The target was the DUF1127 domain-containing protein from Rhodobacterales.

Target sequence: MQTYDALPAPLRLWLGQAVLPWSPTSARRIWNTARARGLSENDALSMLSKAEAKTLSRDTFSTQIPRNF

Starting nanobody, numbered sequentially along the chain: EVQLLESGGGEVQPGGSLRLSCAASGFTIDDYGMSWYRQAPGKQREWVSTIYHLGITAYAESVKGRFTISRDNAKNTLYLQMSSLRAEDTAVYYCAAWRIIPGSDEREGYWGQGTLVTVKP

Modelled complex:
């Protein structure tokens, strides 16, 4: 699995704005699965967003929230 | 100075609708992941919805199909359209912005002050 810089640009941009601290490897795995199914880039990002939503719905507040400046 | 200022909260009957707004200053919302959170009395703050780059959206299961997150980049404003409101939606709603800082592995984020939504039984 390639590093962050080697990720497809749409995936890299999504990771920069994701709420949770995804590893590039974990994010690429979901991306690759979606693309292998023939899903568009936007649909692949939607799968990542749904996976994040599932985790965010279960986790405690203190582990999800960015610190203030 | 960075500021997120929520508005649009109020009292509403069950089944009613409200639109919340979050006006941002000091930064461009398109550069951040933008989220809504809420905190009901006696509960921990919980995630409600996020809008990402390219307009992709995600919702907590409890609000899916009833709430719509959106943004207007020209007005630098985030919105939450709430419909089919229920008593359990009563909470203070918070706008949040966050990102990985460009050229870094550090994250930064900001919170608004909150706007109260009350759904009367």
């Amino acid at each position: 699995m390639q590093t962050y810089d080697a990720l497809p640009a749409p995936l890299r941009l999504w990771l920069g704005q994701a709420v949770l601290p995804w590893s590039p490897t974990s994010a690429r795995r979901i991306w690759n699965t979606a693309r292998a199914r023939g899903l568009s880039e936007n649909d692949a990002l939607s799968m990542l967003s749904k996976a994040e939503a599932k985790t965010l719905s279960r986790d405690t507040f203190s582990t999800q929230i960015p610190r203030n400046f | 100075e960075v500021q997120l200022l929520e508005s649009g909260g109020g009292e509403v009957q069950p089944g009613g609708s409200l639109r919340l707004s979050c006006a941002a200053s000091g930064f461009t919302i398109d550069d951040y992941g933008m989220s809504w959170y809420r905190q009901a009395p006696g509960k921990q703050r919980e995630w409600v919805s996020t809008i990402y780059h390219l307009g992709i959206t995600a919702y907590a299961e409890s609000v899916k199909g009833r709430f719509t997150i959106s943004r207007d980049n020209a007005k630098n404003t985030l919105y939450l359209q709430m419909s089919s409101l229920r008593a359990e939606d009563t909470a203070v709603y918070y706008c949040a912005a966050w990102r990985i800082i460009p050229g870094s592995d550090e994250r930064e984020g900001y919170w608004g002050q909150g706007t109260l939504v009350t759904v009367k039984p």

The structures and binding effects described here, however plausible, were computed and not measured.

The first change, Y52I in the binder's CDR2, left predicted binding about where it was. The tyrosine had rested against target W14 and S49 and hydrogen-bonded to target E52. Isoleucine lost the bond and the S49 contact but kept W14 and reached target Q17. Binder T50 also met target V19, and binder E61 made a backbone hydrogen bond with target S57, which may have offset the losses. The starting design remained the running best.

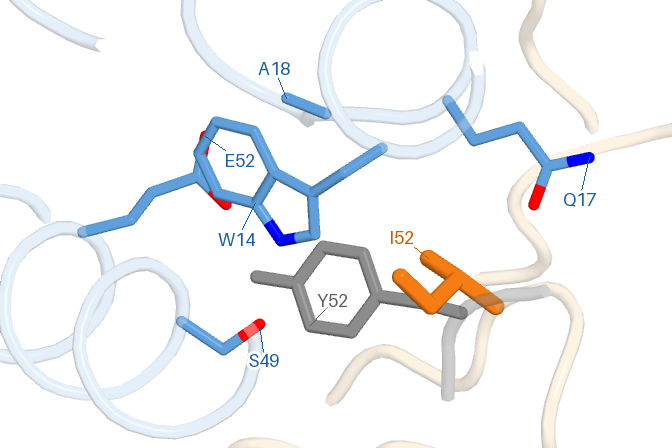
Y52I beside target W14, Q17, S49 and E52, with the old side chain gray, the new one orange and target residues blue. Throughout, dashed lines are the polar contacts of just the one model drawn; the text goes by what most predictions agree on, which may be fewer bonds.

Predicted binding by the G109D variant trailed that of the running best. This CDR3 glycine had only grazed target P66, N68 and F69. The variant could not be placed reliably on the target, so the cause was uncertain, though a carboxylate may have been costly to dehydrate beside proline and phenylalanine.

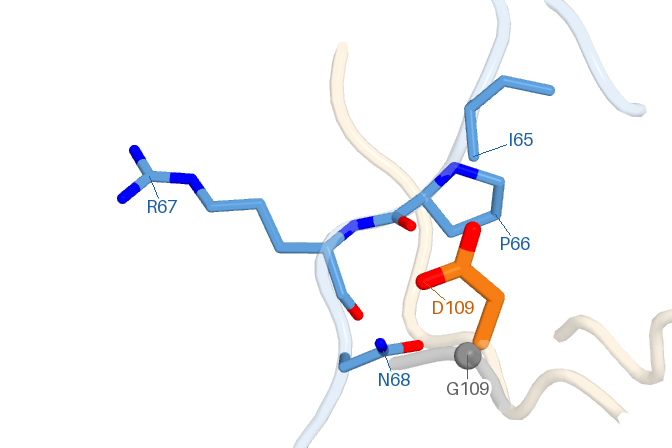
G109D, overlaid on the earlier pose, near target I65, P66, R67 and N68.

Between the running best and the R107V variant, the better predicted binder was the running best. The CDR3 arginine had hydrogen-bonded to the backbone of target loop residues A18 and V19. No dependable arrangement emerged for the variant, but valine's short hydrocarbon side chain could not have supplied those bonds.

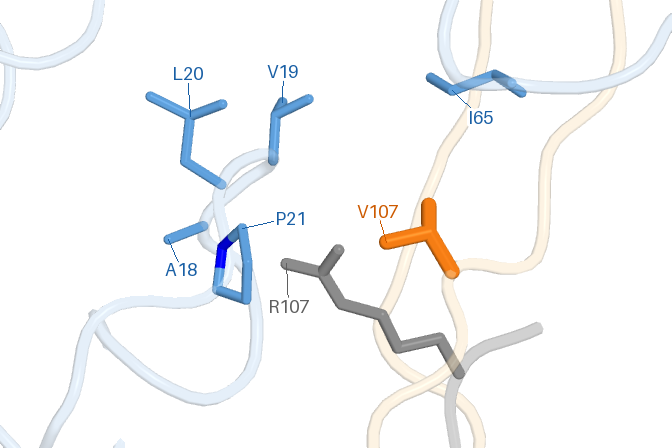
R107V beside target A18, V19, L20 and P21.

With G33D introduced in CDR1, the binder's computed affinity fell. The glycine had lain just within reach of target Q17, and the aspartate variant had no trustworthy binding mode. Glycine can fit where other residues cannot, so crowding against the target was a possible cause.

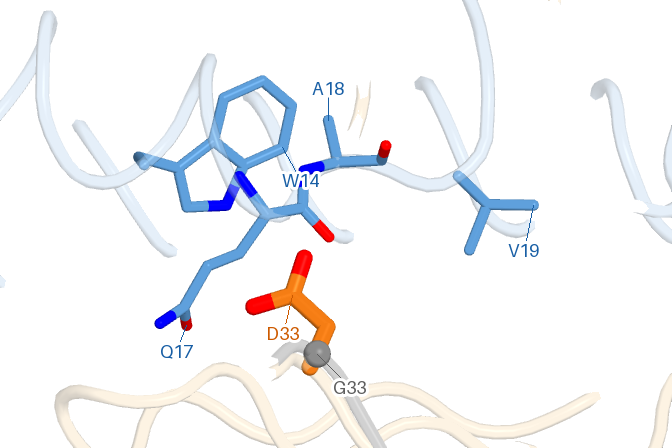
G33D, overlaid on the earlier pose, near target W14, Q17, A18 and V19.

The modelled interaction of the R107E variant lost strength against the running best, and its geometry was uncertain. Backbone carbonyls, such as those of target A18 and V19, pair with hydrogen-bond donors. Arginine offered these and glutamate, like valine, did not, which suggested a shared reason for both losses.

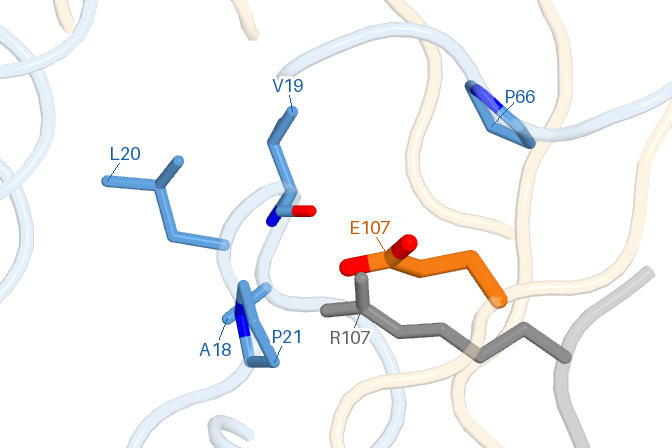
R107E, overlaid on the earlier pose, near target A18, V19, L20 and P21.

Checked together in silico, G33D and E108D looked like a downgrade. Binder G33 had lightly touched target Q17, and E108 in CDR3 had brushed target P66. The variant found no convincing placement. Since G33D had already been unfavorable alone, the effect of shortening the acid at position 108 remained unknown.

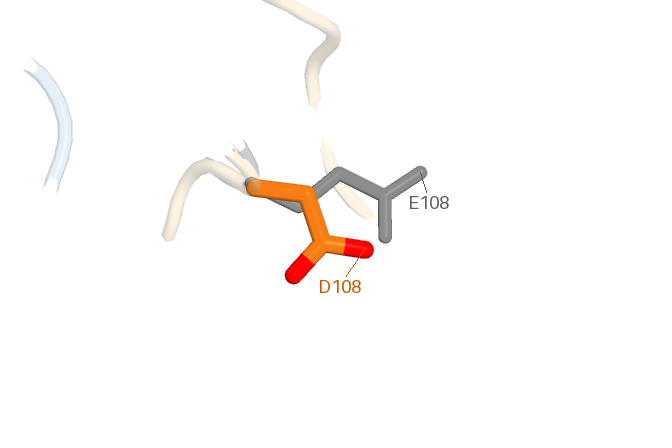
E108D, overlaid on the earlier pose, with no target residue close enough to draw.

W98S, in CDR3, strengthened predicted binding to the target. The tryptophan had lain against target V19 and P66, whereas the serine touched target I65 and the binder shifted its seat. Binder T50 now met target V19 and binder Y110 met target N68, although binder R45 came near the similarly charged target R67. Removing the bulky ring may have let the surfaces settle together better. W98S was carried forward.

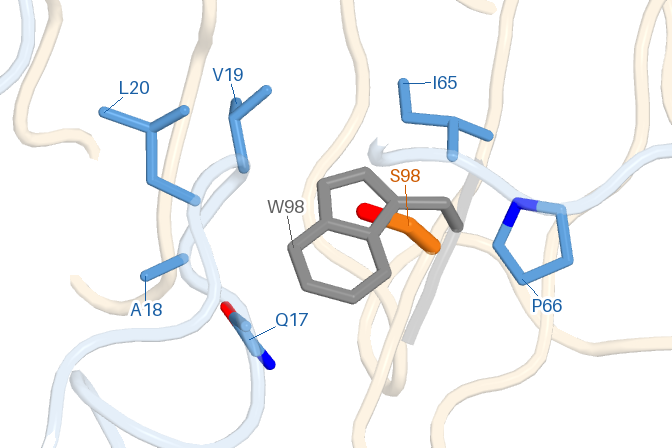
W98S among target Q17, A18, V19, I65 and P66.

Computed binding by the I100K variant surpassed that of the running best. This CDR3 position kept its packing and its backbone-to-backbone hydrogen bond with target G16, and the longer lysine also reached target Y4. Binder R45 moved away from target R67, while binder S98 and Y110 lost their contacts with target I65 and N68. Lysine's methylenes and positive tip suit an aromatic neighbor, so the added contact and the eased repulsion could both have helped. I100K joined W98S in the running best.

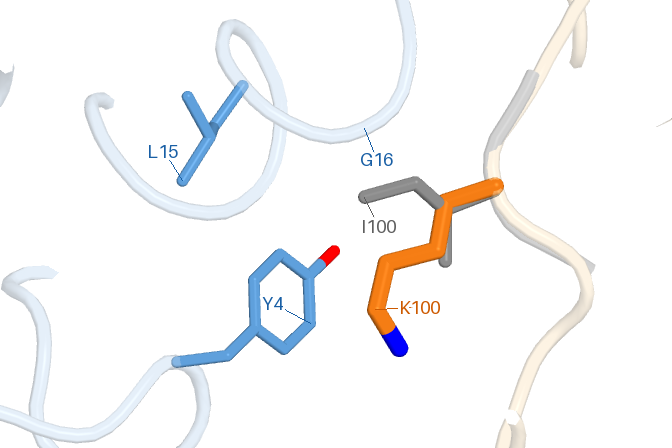
I100K beside target Y4, L15 and G16.

Of the running best and a variant carrying G33Y and A58V, the running best was by far the better predicted binder. Binder G33 had skimmed target Q17, and A58 in CDR2 had sat against S49 on a target helix. Both changes added bulk where small residues had been. Crowding was plausible, but without a reliable model of the complex neither change could be singled out.

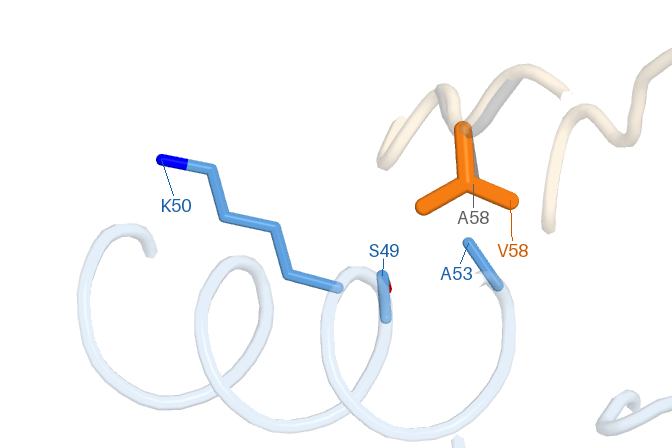
A58V, overlaid on the earlier pose, near target S49, K50 and A53.

With R107I in place, predicted affinity dropped. The arginine's hydrogen bond to the target A18 backbone gave way to nonpolar contact with target L20 and P21. Binder S98 and W111 picked up contacts, but binder A58 left target S49 and binder R45 again approached target R67. Hydrophobic packing apparently could not replace hydrogen bonding to this loop.

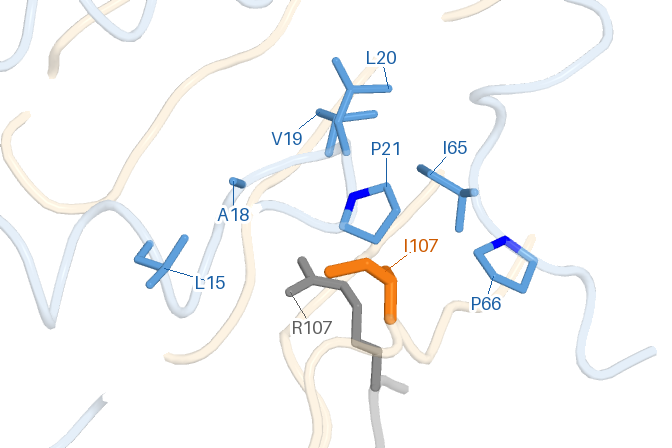
R107I beside target A18, V19, L20 and P21.

The variant combining D31M and Y52R made a far weaker modelled interaction than the running best. CDR1 position 31 only grazed target Q17 with either side chain. Binder R52 formed a salt bridge with target E52 and touched target W14 and Q17, but gave up the tyrosine's packing on target A18 and S49. Binder A58 also lost target S49, and binder W111 lost target F69. The salt bridge and new contacts with target Q64 and I65 seemingly did not compensate, though each change's share was unresolved.

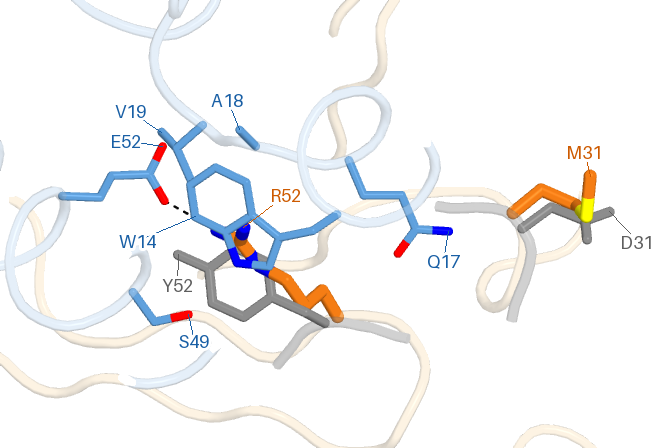
Y52R and D31M with target W14, Q17, S49 and E52.

Evaluated in silico, G109I looked like a wash. The glycine's faint contacts with target N68 and F69 disappeared, and the isoleucine found no lasting partner. Binder R107 gained a hydrogen bond to the target G16 backbone as binder W111 lost target F69, perhaps an even trade. The change was not kept.

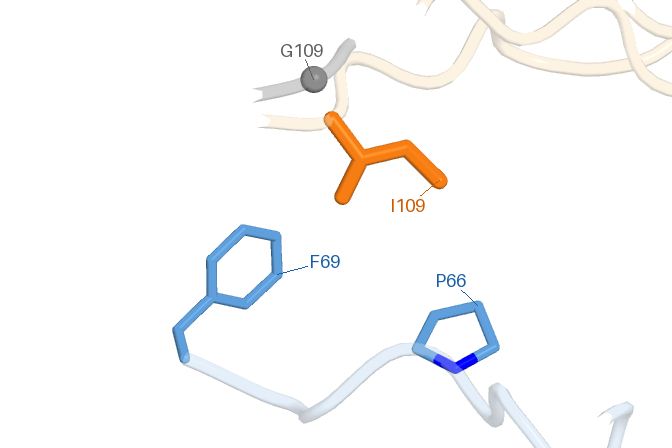
G109I near target P66 and F69.

H53L, in CDR2, left predicted binding essentially unchanged. Leucine reproduced both the histidine's packing against target L13 and its backbone hydrogen bond with target Q17, so neither appeared to need the imidazole ring. Added contacts from binder S98 and Y110 to target I65 and N68 brought no clear benefit, and histidine stayed.

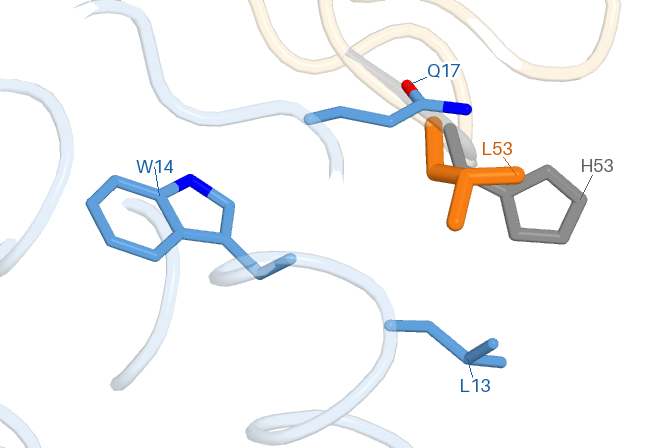
H53L beside target L13, W14 and Q17.

Predicted binding by the variant with G33Q and Y52R fell far behind that of the running best. Binder G33 had bordered target Q17, while binder Y52 had engaged target W14, A18, S49 and E52. The new complex was too uncertain to interpret. The result echoed earlier losses involving a side chain at position 33 or arginine at 52, without separating the two.

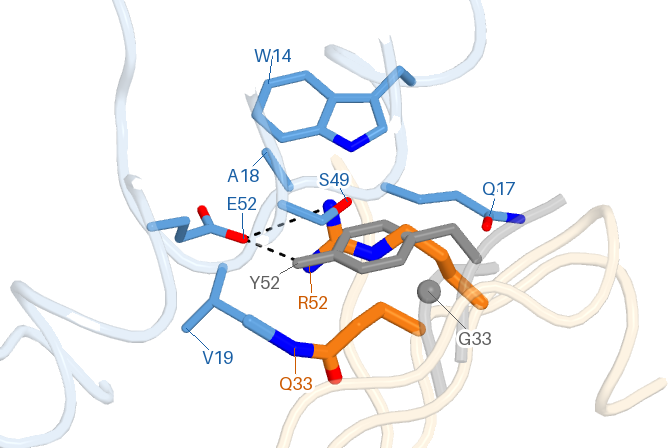
Y52R and G33Q with target W14, Q17, S49 and E52.

Between the running best and the K100H variant, the prediction favored the running best. Histidine preserved the contacts with target Y4 and G16, including the backbone hydrogen bond, so local contacts did not explain the loss. Farther away, binder A58 and W111 parted from target S49 and F69. Lysine's flexibility or fuller positive charge may have mattered.

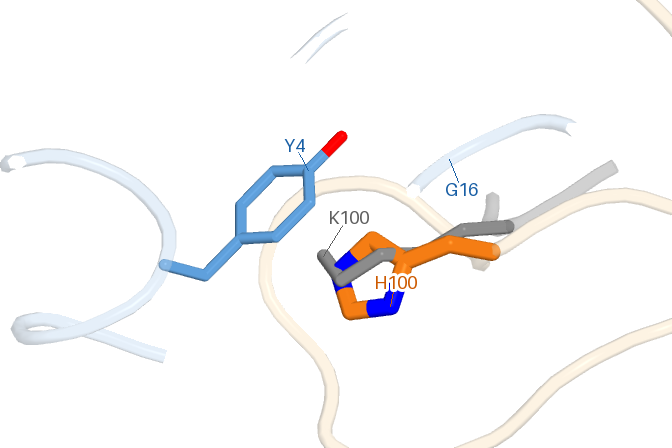
K100H beside target Y4 and G16.

With Y52W and G109L introduced together, computed affinity fell sharply. Tryptophan retained the tyrosine's contacts with target W14 and S49 and its hydrogen bond to target E52, adding packing on that glutamate but losing target A18. Leucine lay against target I65 and P66, where glycine had only brushed target N68 and F69. Binder W47 gained target S57, and binder A58 lost target S49. These exchanges did not account for so large a drop.

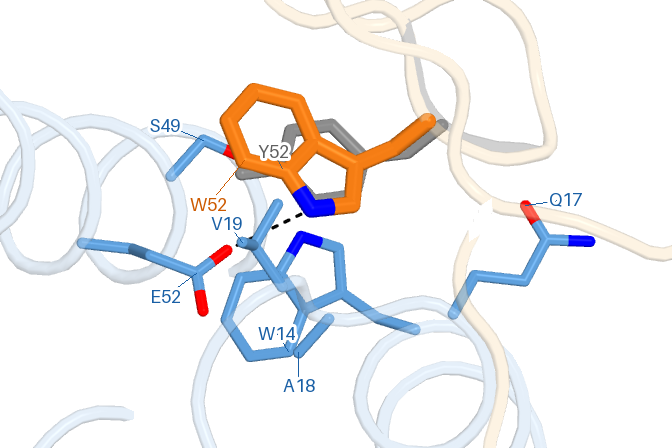
Y52W among target W14, A18, S49 and E52.

The predicted interaction of the Y32Q variant lost strength against the running best. Both side chains at this CDR1 position made only marginal contact with target Q17. Binder D31 and H53 gained contacts with that glutamine and binder Y37 reached target Q64, while binder A58 came off target S49. The tyrosine may have supported the shape of CDR1, an indirect role that the contacts could not confirm.

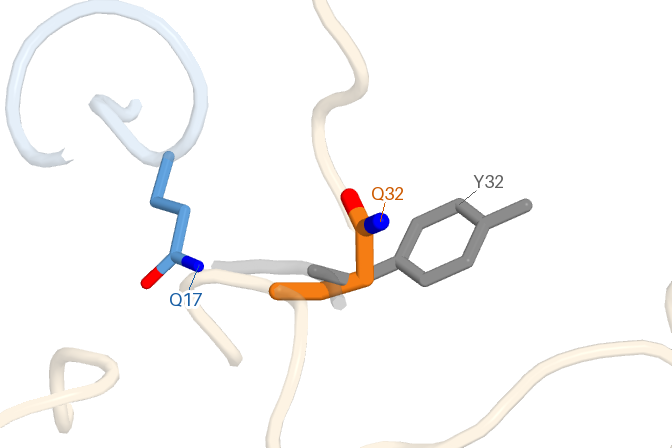
Y32Q near target Q17.

Checked in silico, the pairing of G55D and G109Y looked like an upgrade. CDR2 position 55 had no persistent target contact before or after. Binder Y109, unlike the glycine, hydrogen-bonded to the target V19 backbone and packed against target P66. Binder S98 gained a bond to the target A18 backbone, while binder T50 lost target V19. An aromatic ring suits proline and a hydroxyl suits exposed backbone, which offered a plausible explanation, but neither change was tested alone. Both were carried forward.

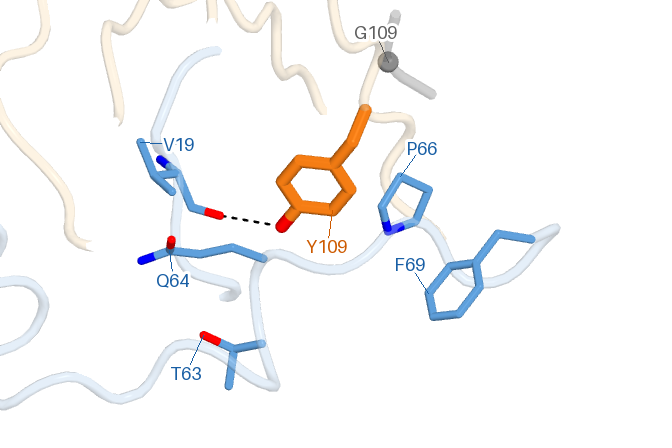
G109Y beside target V19, Q64, P66 and F69.

Y52W, now made on its own, weakened predicted binding. Tryptophan kept the contacts with target W14 and S49 and the hydrogen bond to target E52, and also leaned on that glutamate. Binder G33 gained a backbone bond with target Q17, but binder A58 lost target S49 and binder R107 lost its bond to the target L15 backbone. The larger ring may have nudged neighboring contacts out of place, and tyrosine was retained.

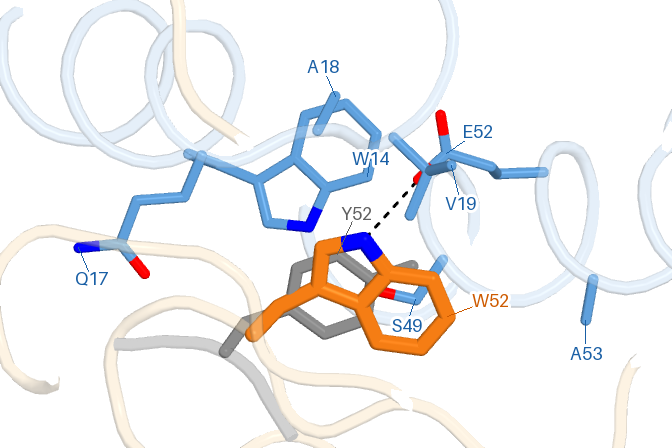
Y52W among target W14, S49, E52 and A53.

The best design overall carried G55D, W98S, I100K and G109Y. It was predicted to bind far better than the start, with moderate confidence in the modelled interface.

Final sequence: EVQLLESGGGEVQPGGSLRLSCAASGFTIDDYGMSWYRQAPGKQREWVSTIYHLDITAYAESVKGRFTISRDNAKNTLYLQMSSLRAEDTAVYYCAASRKIPGSDEREYYWGQGTLVTVKP

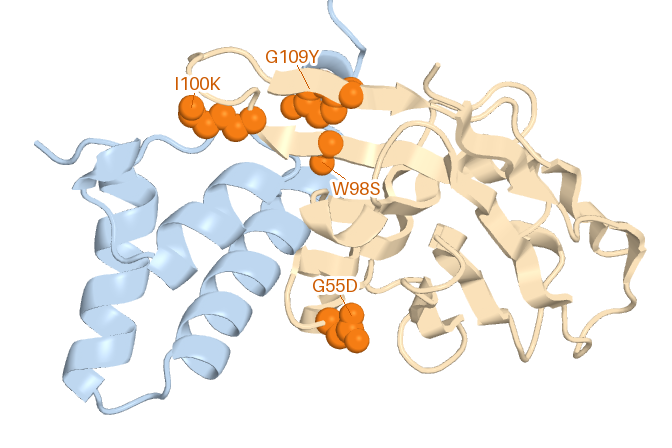
The final complex, with the target pale blue, the binder pale orange and side chains that differ from the start as orange spheres.

The predictions favored a binder whose CDR3 hydrogen-bonded to the target backbone from L15 to V19. Binder R107, a long donor, outperformed hydrophobic and acidic replacements. A small serine was preferred to tryptophan at binder position 98, and lysine at 100 reached target Y4 while holding the backbone bond to target G16. Tyrosine at binder position 109, favored in combination with D55, linked target V19 and P66, and framework W111 also rested on that proline.

Against the target helices, the favored design kept binder Y52 on target W14, S49 and E52, although isoleucine had been comparable in the starting design. Binder position 53 accepted histidine or leucine against target L13 and, like binder D30, made a backbone hydrogen bond with target Q17. Nonpolar binder residues completed the surface, with W47 on target A53 and L56, I56 on target L45, and A58 on target S49. Every variant seen to lose that last contact was predicted to bind worse.

The predictions argued against replacing binder R107, and against glutamine at 32, tryptophan at 52, histidine at 100 or aspartate at 109. Every variant that gave binder G33 a side chain also fared worse, as did those with arginine at 52 or valine at 58, though of these only G33D was tested alone.